Antibody Fv design against a methylase-associated X1 domain

The target was a methylase-associated X1 domain-containing protein from Metamycoplasmataceae, possibly just one domain of it.

Target sequence: MLTKNKSLTSTELLQRLQEIFKKSGFAIISCGIRINNFTKFKILKNNQEYLINVNIRNITSAYLPNKPDLMRRQVNKLNFNDIPDNTTNSATMLLGLWDTNGNEVLAAWNPFLFIHHEKNRSCYVLKESLNKASQYGFYQGKDSGTNILVCSENNFEKLLSVYLETYKAD

Starting Fv, numbered sequentially along each chain: VH: EVQLVQSGAEVKKPGASVKVSCKASGYSFTSGTMSWVRQAPGQRLEWMGYIVLGEGITKYNEKFTGRVTITRDTSASTAYMELSSLRSEDTAVYYCARRLIIKSGGDNEDFTYWGQGTLVTVSS VL: DIQMTQSPSSLSASVGDRVTITCRASQDGSSILNWYQQKPGKAPKLLLYYESNLASGVPSRFSGSGSGTDYTLTISSLQPEDFATYFCQQDSSRTVTFGGGTKVEIK

The two are predicted to dock like this:
Amino acid sequence: MLTKNKSLTSTELLQRLQEIFKKSGFAIISCGIRINNFTKFKILKNNQEYLINVNIRNITSAYLPNKPDLMRRQVNKLNFNDIPDNTTNSATMLLGLWDTNGNEVLAAWNPFLFIHHEKNRSCYVLKESLNKASQYGFYQGKDSGTNILVCSENNFEKLLSVYLETYKAD
Amino acid sequence: EVQLVQSGAEVKKPGASVKVSCKASGYSFTSGTMSWVRQAPGQRLEWMGYIVLGEGITKYNEKFTGRVTITRDTSASTAYMELSSLRSEDTAVYYCARRLIIKSGGDNEDFTYWGQGTLVTVSS
Amino acid sequence: DIQMTQSPSSLSASVGDRVTITCRASQDGSSILNWYQQKPGKAPKLLLYYESNLASGVPSRFSGSGSGTDYTLTISSLQPEDFATYFCQQDSSRTVTFGGGTKVEIK
Repeated sequence: MLTKNKSLTSTELLQRLQEIFKKSGFAIISCGIRINNFTKFKILKNNQEYLINVNIRNITSAYLPNKPDLMRRQVNKLNFNDIPDNTTNSATMLLGLWDTNGNEVLAAWNPFLFIHHEKNRSCYVLKESLNKASQYGFYQGKDSGTNILVCSENNFEKLLSVYLETYKAD
Repeated sequence: EVQLVQSGAEVKKPGASVKVSCKASGYSFTSGTMSWVRQAPGQRLEWMGYIVLGEGITKYNEKFTGRVTITRDTSASTAYMELSSLRSEDTAVYYCARRLIIKSGGDNEDFTYWGQGTLVTVSS
Repeated sequence: DIQMTQSPSSLSASVGDRVTITCRASQDGSSILNWYQQKPGKAPKLLLYYESNLASGVPSRFSGSGSGTDYTLTISSLQPEDFATYFCQQDSSRTVTFGGGTKVEIK
């Protein structure tokens, strides 16, 4: 009997993300409401503030019989105008949450791949990559040629650090 | 109800220090942040720093580096701002401001509360 | 540091008028913009945070917009209790700066 992926509302996803920040040792200094499906957060760890602008969705199975290990985060028709480049302490983050029986992981994709898209698209990740992050705390690699970062709920600091190094403005 | 009550007005000489208190009530003291902001006569507001009330972590405006210390005493539900090496241009009303982010139902609610202000006058 | 230039510095208006106040940041960035109201002898009151989010208890006649470097506060129909000074505030990862204020006076 296949277990359906749990679907959380946008509000529930943001609540879970805030718990991940706390479990990863961040203090939440401020947050905004969702605008254009992004929510701004100011978070703090080790005397360093970060300003992050987050779009978060559920990771679910792609439900493709010939690709049983393929997971996805849908990117609905969104206007990604005016996304600023990452800096050493700020980023726009396109995130997905996967929860299987209390093992939460957070995956991150490059949001600039979706600027000006006109139709629904998906961000893909392999279940193996999600499981590696759940087991080892963090995973960095390429799933079908696309860079992917995944962390367990205690390791957002590592994910954020690699994210900022990968997409920082030079 | 959430309240912030500050200590009374002070008159100081240049070179002295001042410590302003801000007693909080009406919500768990260890939730949120406490900022300190001042306003000199006829001037814009000026942020001095904050403390994360639960963790005790502080951040300061670089303008005040070495002169400002923000602390809290959780048993007294009170935050403090101490400004040393006072100058005449430090004459201002000093405010504490508390920011609480409370999530209920599906709503993300941001509450900011201010103390009544403390006039600090620095004169020779 | 990001400097905030607020305009106008003062304006005169009548009850029922639509009022628009602007703030311009000296540079674009990953900053947060907030708006405050202050009446004489009183502490500031948060009106809007993160550009356009109404703070708890703030009437819907207040609205905010903008991004990048240009931001506006709009009062759709001015009420007697709205005569005050209004400040913008930018909040970056290291600094917080306020605009110089806009005094809204009875015409």

All structures and outcomes described here came from computational predictions, not from experiments.

In round 1, light D91E was predicted to leave binding about the same, and the starting design remained the current lead. Like the aspartate, the longer glutamate formed a salt bridge with target Lys42, so the charge pairing was preserved. Nearby, light Ser93 exchanged its hydrogen bond to target Asn89 for simple packing.

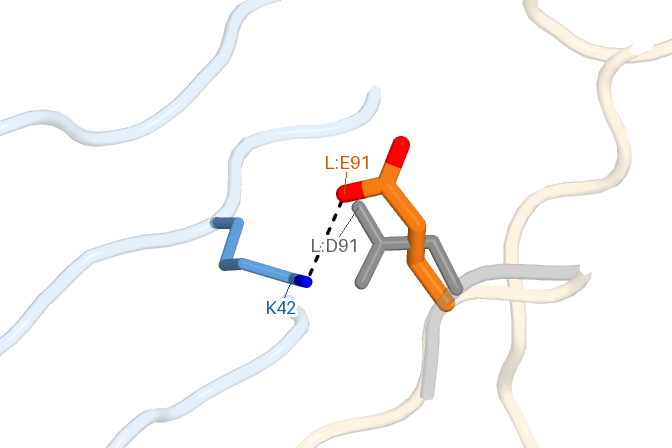
Light D91E beside target Lys42, with the old side chain in gray, the new one in orange and the target in blue. Only one of the repeated predictions is pictured each time, with dashes for its possible hydrogen bonds; only those that persist from model to model count as bonds in the text.

Round 2 combined heavy G105I with light S30F, which was predicted to strengthen binding and became the current lead. Light position 30, in CDR-L1, gave up a hydrogen bond to target Ser90, and heavy Ile57 lost touch with target Leu44. Neither new hydrophobic side chain held a consistent contact at this stage, so the contacts did not explain the gain.

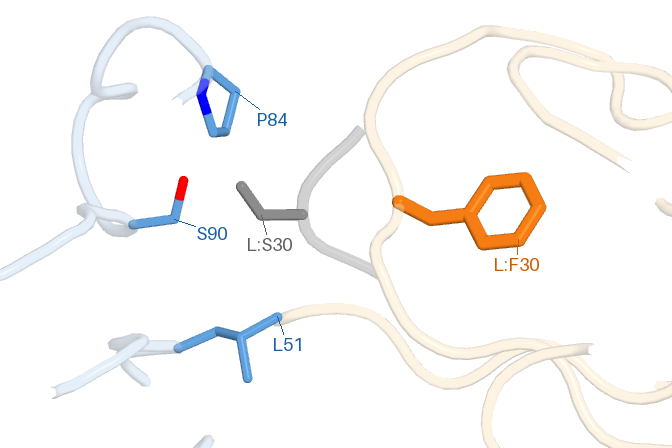
Light S30F with target Leu51, Pro84 and Ser90.

Heavy G106D/light I32D, in round 3, was predicted to weaken binding sharply and was dropped. Heavy Gly106 had grazed target Cys31, Gly32 and Ile33, and light Ile32 had grazed target Leu51. The variant could not be placed reliably on the target. Carboxylates may have been poorly tolerated beside these largely nonpolar residues.

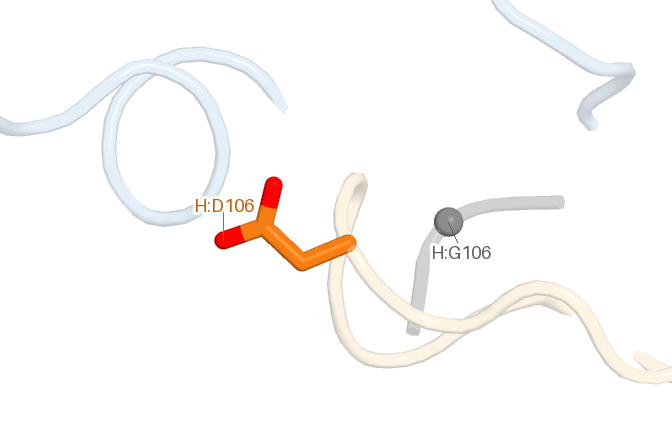
Heavy G106D laid onto the lead's pose, with no target residue near enough to draw.

For light S92Y in round 4, the prediction was weaker binding, so the lead stood. The backbone of this CDR-L3 serine had hydrogen-bonded to target Lys42. With tyrosine the bond disappeared, leaving only glancing contacts with target Lys42, Leu51, Thr87 and Ser90. The bulky ring probably displaced the loop without finding a snug site.

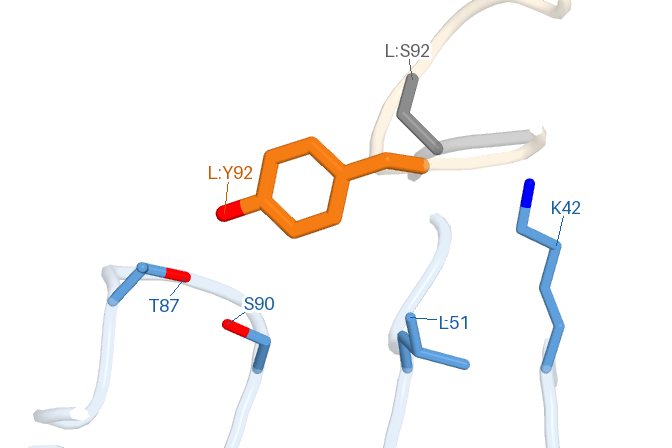
Light S92Y with target Lys42, Leu51, Thr87 and Ser90.

Round 5 introduced heavy V52I/R99E/I102P, which was predicted to strengthen binding and became the current lead. Heavy position 52, in CDR-H2, moved from target Ala27 to Ile29, a natural hydrophobic partner. In CDR-H3, Glu99 settled against target Ser30, which the arginine had only brushed, and Pro102 made light contact with target Cys31.

Around them, heavy Thr33 gained a hydrogen bond to the backbone of target Ile29, heavy Lys59 a salt bridge with target Glu49, and heavy Ile105 a contact with target Cys31. Heavy Ile101 left target Ser30. The heavy chain seemed better seated along this strand, though no single mutation could be credited.

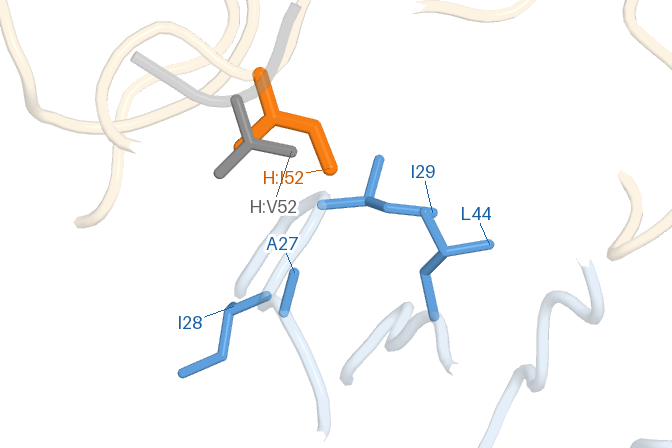
Heavy V52I with target Ala27, Ile28, Ile29 and Leu44.

In round 6, heavy T33V/G106F was predicted to weaken binding greatly and was discarded. Valine resembles threonine in shape but lacks its hydroxyl, and the CDR-H1 hydrogen bond to the target Ile29 backbone vanished. Heavy Phe106 reached target Thr11 and Gln15 on a helix, and the light chain added contacts with target Lys40 and Thr92. However, heavy Glu99, Ile101 and Ile105 let go of target Ser30, Ile28 and Cys31, respectively. The new contacts apparently did not make up for the loosened hold on the strand.

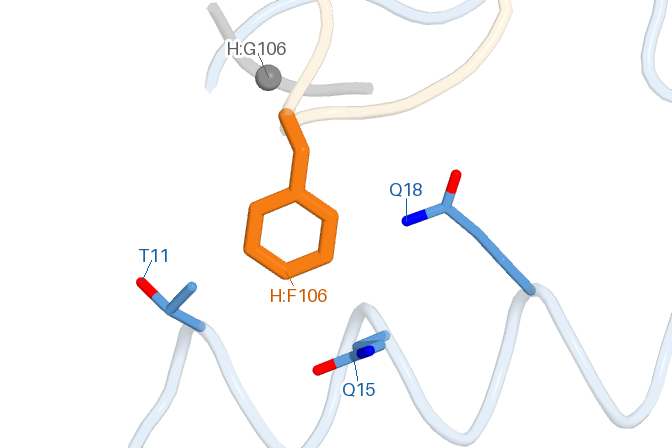
Heavy G106F near target Thr11, Gln15 and Gln18, with the old binder laid onto the new pose.

Heavy E99D with light F30P/S93R followed in round 7; it was predicted to weaken binding severely and was not kept. In the lead, heavy Glu99 met target Ser30, and light Phe30 now rested against target Leu51, Pro84, Ser90 and Ala91. Light Ser93 lay against target Glu49 and Tyr50 and hydrogen-bonded to Asn89. No dependable complex emerged for the variant. A shorter acid, the missing aromatic ring or a crowded arginine could each have contributed.

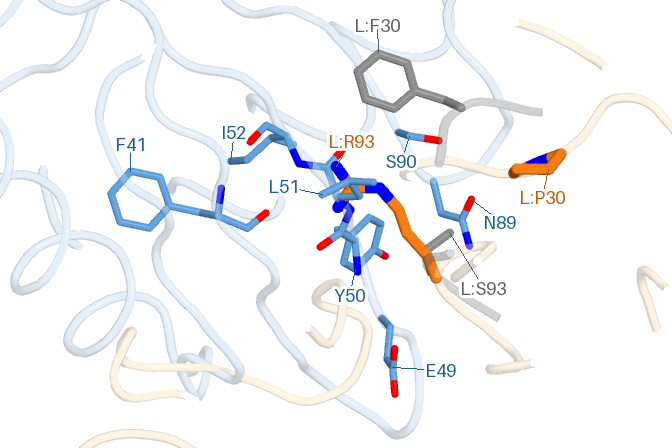
Light F30P/S93R laid onto the lead's pose, with target Phe41, Glu49, Tyr50, Leu51, Ile52, Asn89 and Ser90.

Round 8 tested light Y49F/Y50W, which was predicted to weaken binding and left the lead unchanged. Light Phe49, a framework residue, kept target Ile33 and added Ile35, whereas light Trp50 in CDR-L2 lost Ile35 and kept only Lys40. Heavy CDR-H3 slipped off target Ile28 and Cys31 while gaining Arg34, and light Ser93 lost target Tyr50. The larger indole may have disturbed the fit, but it was not tested alone.

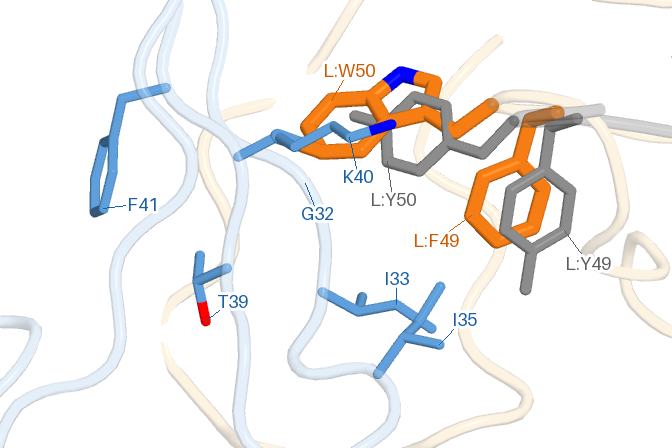
Light Y49F/Y50W with target Gly32, Ile33, Ile35, Thr39, Lys40 and Phe41.

Light D91E returned in round 9, and this time it was predicted to weaken binding and was rejected. Glutamate retained the salt bridge to target Lys42 but lost the close packing that aspartate had by now gained against that lysine. Heavy Ile105 also shifted from target Cys31 to Arg34. An extra methylene that was harmless in the starting design perhaps no longer fitted the closer interface.

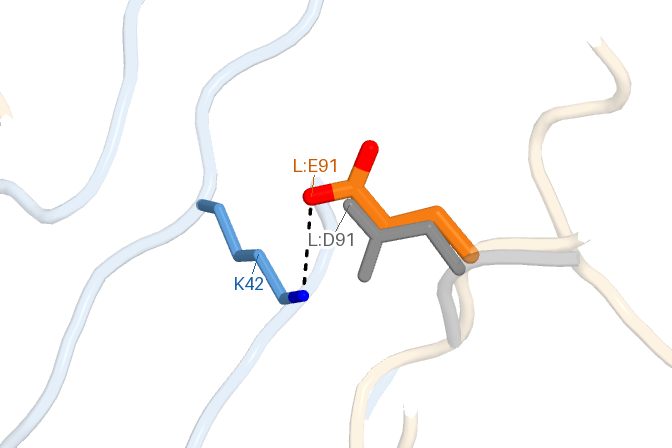
Light D91E with target Lys42.

In round 10, heavy Y50K with light Y50D/S93F was predicted to weaken binding drastically and was set aside. Heavy Tyr50 had lain against target Ile29 and Glu49 and hydrogen-bonded to the latter, while light Tyr50 had covered target Ile35 and Lys40. Light Ser93 had contacted target Glu49, Tyr50 and Asn89. The variant's position on the target was uncertain. Both new charges were opposite to those of nearby target residues, but that seemingly could not offset losing the two rings, crowding light position 93, or both.

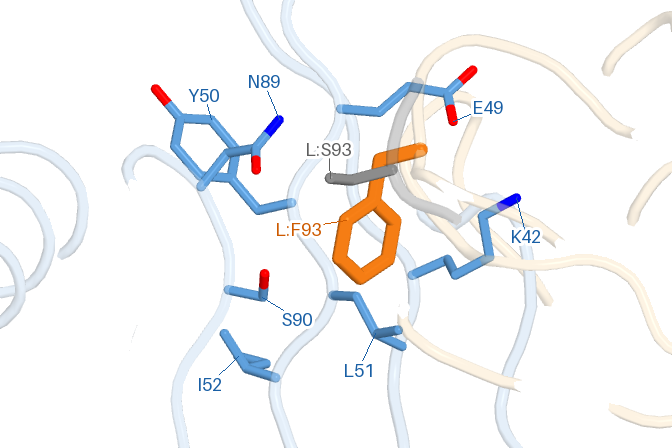
Light S93F laid onto the lead's pose, with target Lys42, Glu49, Tyr50, Leu51, Ile52, Asn89 and Ser90.

Much weaker binding was predicted for heavy K59N/light N53L in round 11, and it was not adopted. Heavy Asn59 offered target Glu49 a neutral hydrogen bond in place of the lysine's salt bridge and packing. Light Leu53 touched target Ile35 as the asparagine had. The Fv shifted, losing the heavy Thr33 hydrogen bond and the CDR-H3 contacts with target Ile28 and Cys31. The missing charge pair was a plausible cause, though not an isolated one.

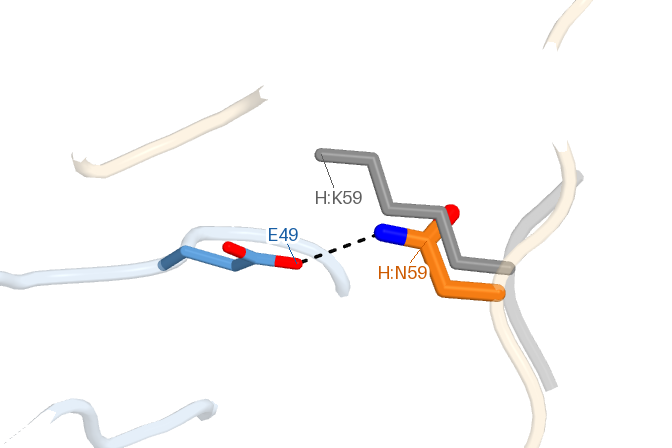
Heavy K59N with target Glu49.

Round 12 made the single mutation heavy Y50E, which was predicted to weaken binding greatly and was dropped. The tyrosine's packing with target Ile29 and Glu49 and its hydrogen bond to Glu49 gave way to a complex that could not be modelled with confidence. Glutamate would probably repel Glu49, but since the lysine-containing variant had also fared badly, losing the ring may have mattered too.

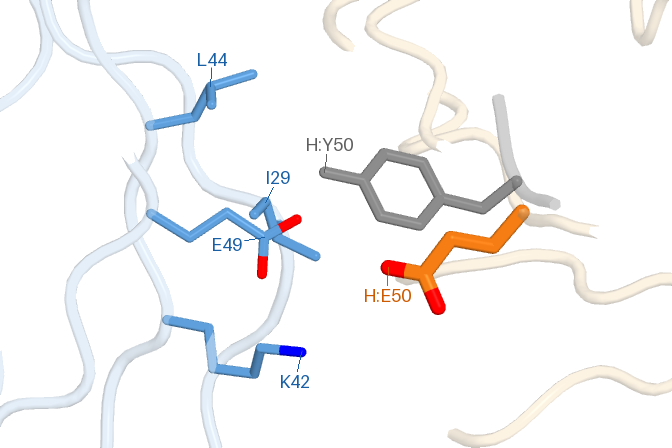
Heavy Y50E laid onto the lead's pose, with target Ile29, Lys42, Leu44 and Glu49.

In round 13, light S93P was predicted to strengthen binding and became the current lead. Proline gave up the serine's hydrogen bond to target Asn89 but nestled against target Glu49, Tyr50, Leu51 and Asn89. Its compact ring probably filled this site and steadied CDR-L3, where arginine and phenylalanine may have been too large. Heavy Ile105 moved from target Cys31 to Arg34, as it had in less favorable variants, so that was unlikely to explain the gain.

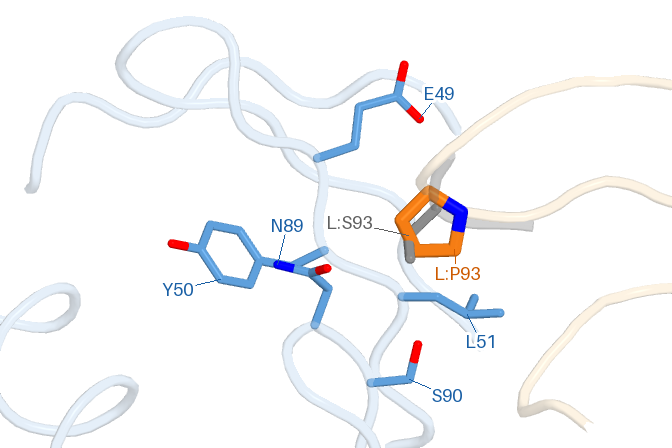
Light S93P with target Glu49, Tyr50, Leu51, Asn89 and Ser90.

Heavy G106D with light I32D/R94S, in round 14, was predicted to weaken binding substantially and was discarded. Light Asp32 formed a salt bridge with target Lys40 but forfeited the isoleucine's packing against Lys40 and Leu51. Heavy Asp106 only skimmed target Thr11 and Arg34, and light position 94 had no stable contact before or after. Despite new contacts with target Ser10 and Lys42, packing was lost at target Gly32, Glu49 and Ala91. As in round 3, the paired aspartates appeared ill suited to these sites.

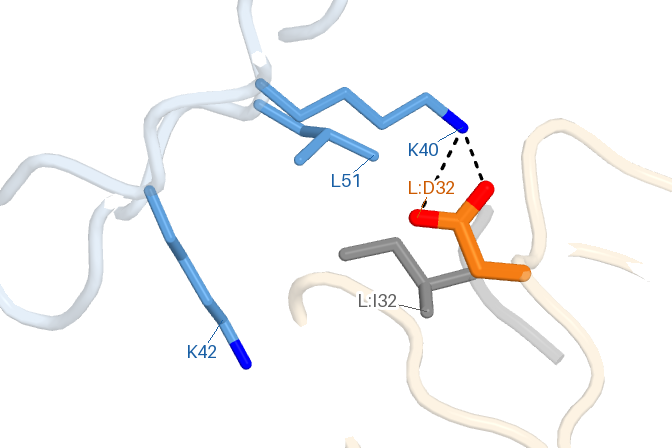
Light I32D with target Lys40, Lys42 and Leu51.

Round 15 brought light I32L/Y49F/D91G, which was predicted to weaken binding by a wide margin and was not kept. Light Gly91 had no side chain to pair with target Lys42, so the salt bridge was lost. Light Leu32 kept target Leu51 but lost Lys40, and light Phe49 kept target Ile33 but lost Ile35. Contacts with target Gly32 and Tyr50 also went. The missing acid was a likely contributor, although all three sites had thinned.

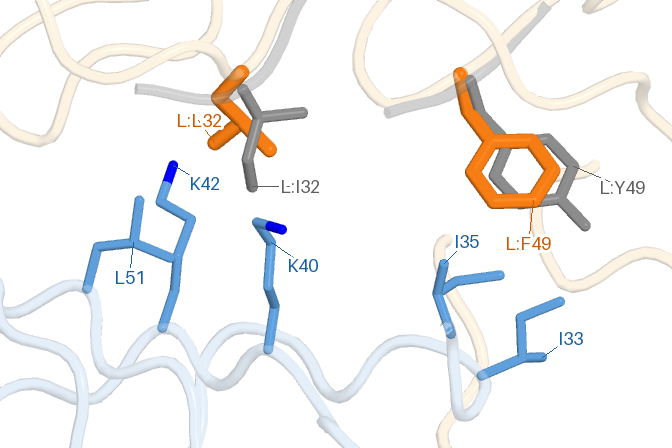
Light I32L/Y49F with target Ile33, Ile35, Lys40, Lys42 and Leu51.

In round 16, heavy Y50M/E55T with light Y49F was predicted to weaken binding sharply, and the lead was retained. No reliable binding mode was found. Heavy Glu55 had only brushed target Ala27, while light Tyr49 had contacted target Ile33 and Ile35. Light Y49F had yielded complexes before, so suspicion fell mainly on heavy Met50, which had neither a ring for target Ile29 nor a hydroxyl for Glu49.

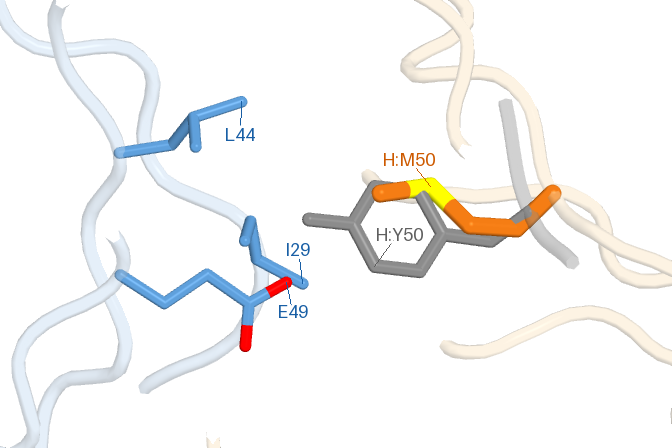
Heavy Y50M with target Ile29, Leu44 and Glu49.

The best design was the round 13 lead, carrying heavy V52I/R99E/I102P/G105I and light S30F/S93P. It was predicted to bind much more strongly than the starting Fv, with a confidently modelled interface.

Final sequence: VH: EVQLVQSGAEVKKPGASVKVSCKASGYSFTSGTMSWVRQAPGQRLEWMGYIILGEGITKYNEKFTGRVTITRDTSASTAYMELSSLRSEDTAVYYCARELIPKSIGDNEDFTYWGQGTLVTVSS VL: DIQMTQSPSSLSASVGDRVTITCRASQDGFSILNWYQQKPGKAPKLLLYYESNLASGVPSRFSGSGSGTDYTLTISSLQPEDFATYFCQQDSPRTVTFGGGTKVEIK

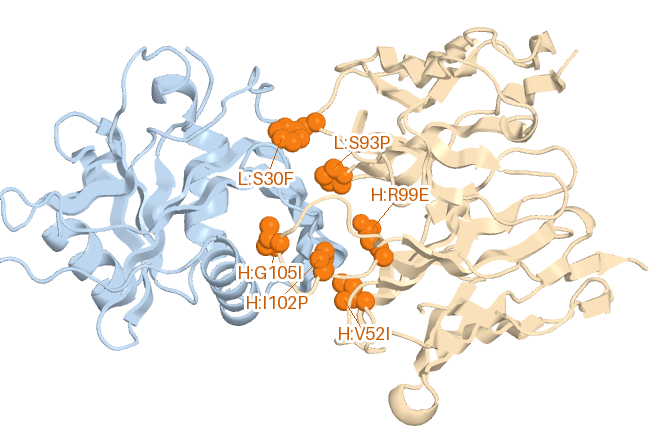
The final complex, with the target in pale blue, the binder in pale orange and the side chains that differ from the start as orange spheres.

Overall, the predictions favored a heavy chain seated against target Ile28 to Ser30 and Glu49. Heavy Tyr50 supplied a ring and a hydroxyl, Thr33 a hydrogen bond to the target Ile29 backbone, and Lys59 a positive charge for target Glu49. Heavy Ile52 and Ile101 added hydrophobic packing, Glu99 met target Ser30, and heavy Ile105 reached target Leu14 and Arg34.

On the light chain, they favored a short acid at position 91 for target Lys42, a small residue at 92, and proline at 93. Light Phe30, Ile32 and Pro93 gathered nonpolar surface around target Leu51, while light Tyr49, Tyr50 and Asn53 covered the stretch from target Gly32 to Ile35 and Lys40.

The predictions disfavored replacing heavy Tyr50 and adding bulk at light position 92. Variants that removed either salt bridge or the heavy Thr33 hydroxyl, altered either light CDR-L2-region tyrosine, or replaced heavy Gly106 or light Ile32 also fared poorly, though always with several mutations present. New charge pairs and outlying contacts did not rescue designs that had given up existing packing.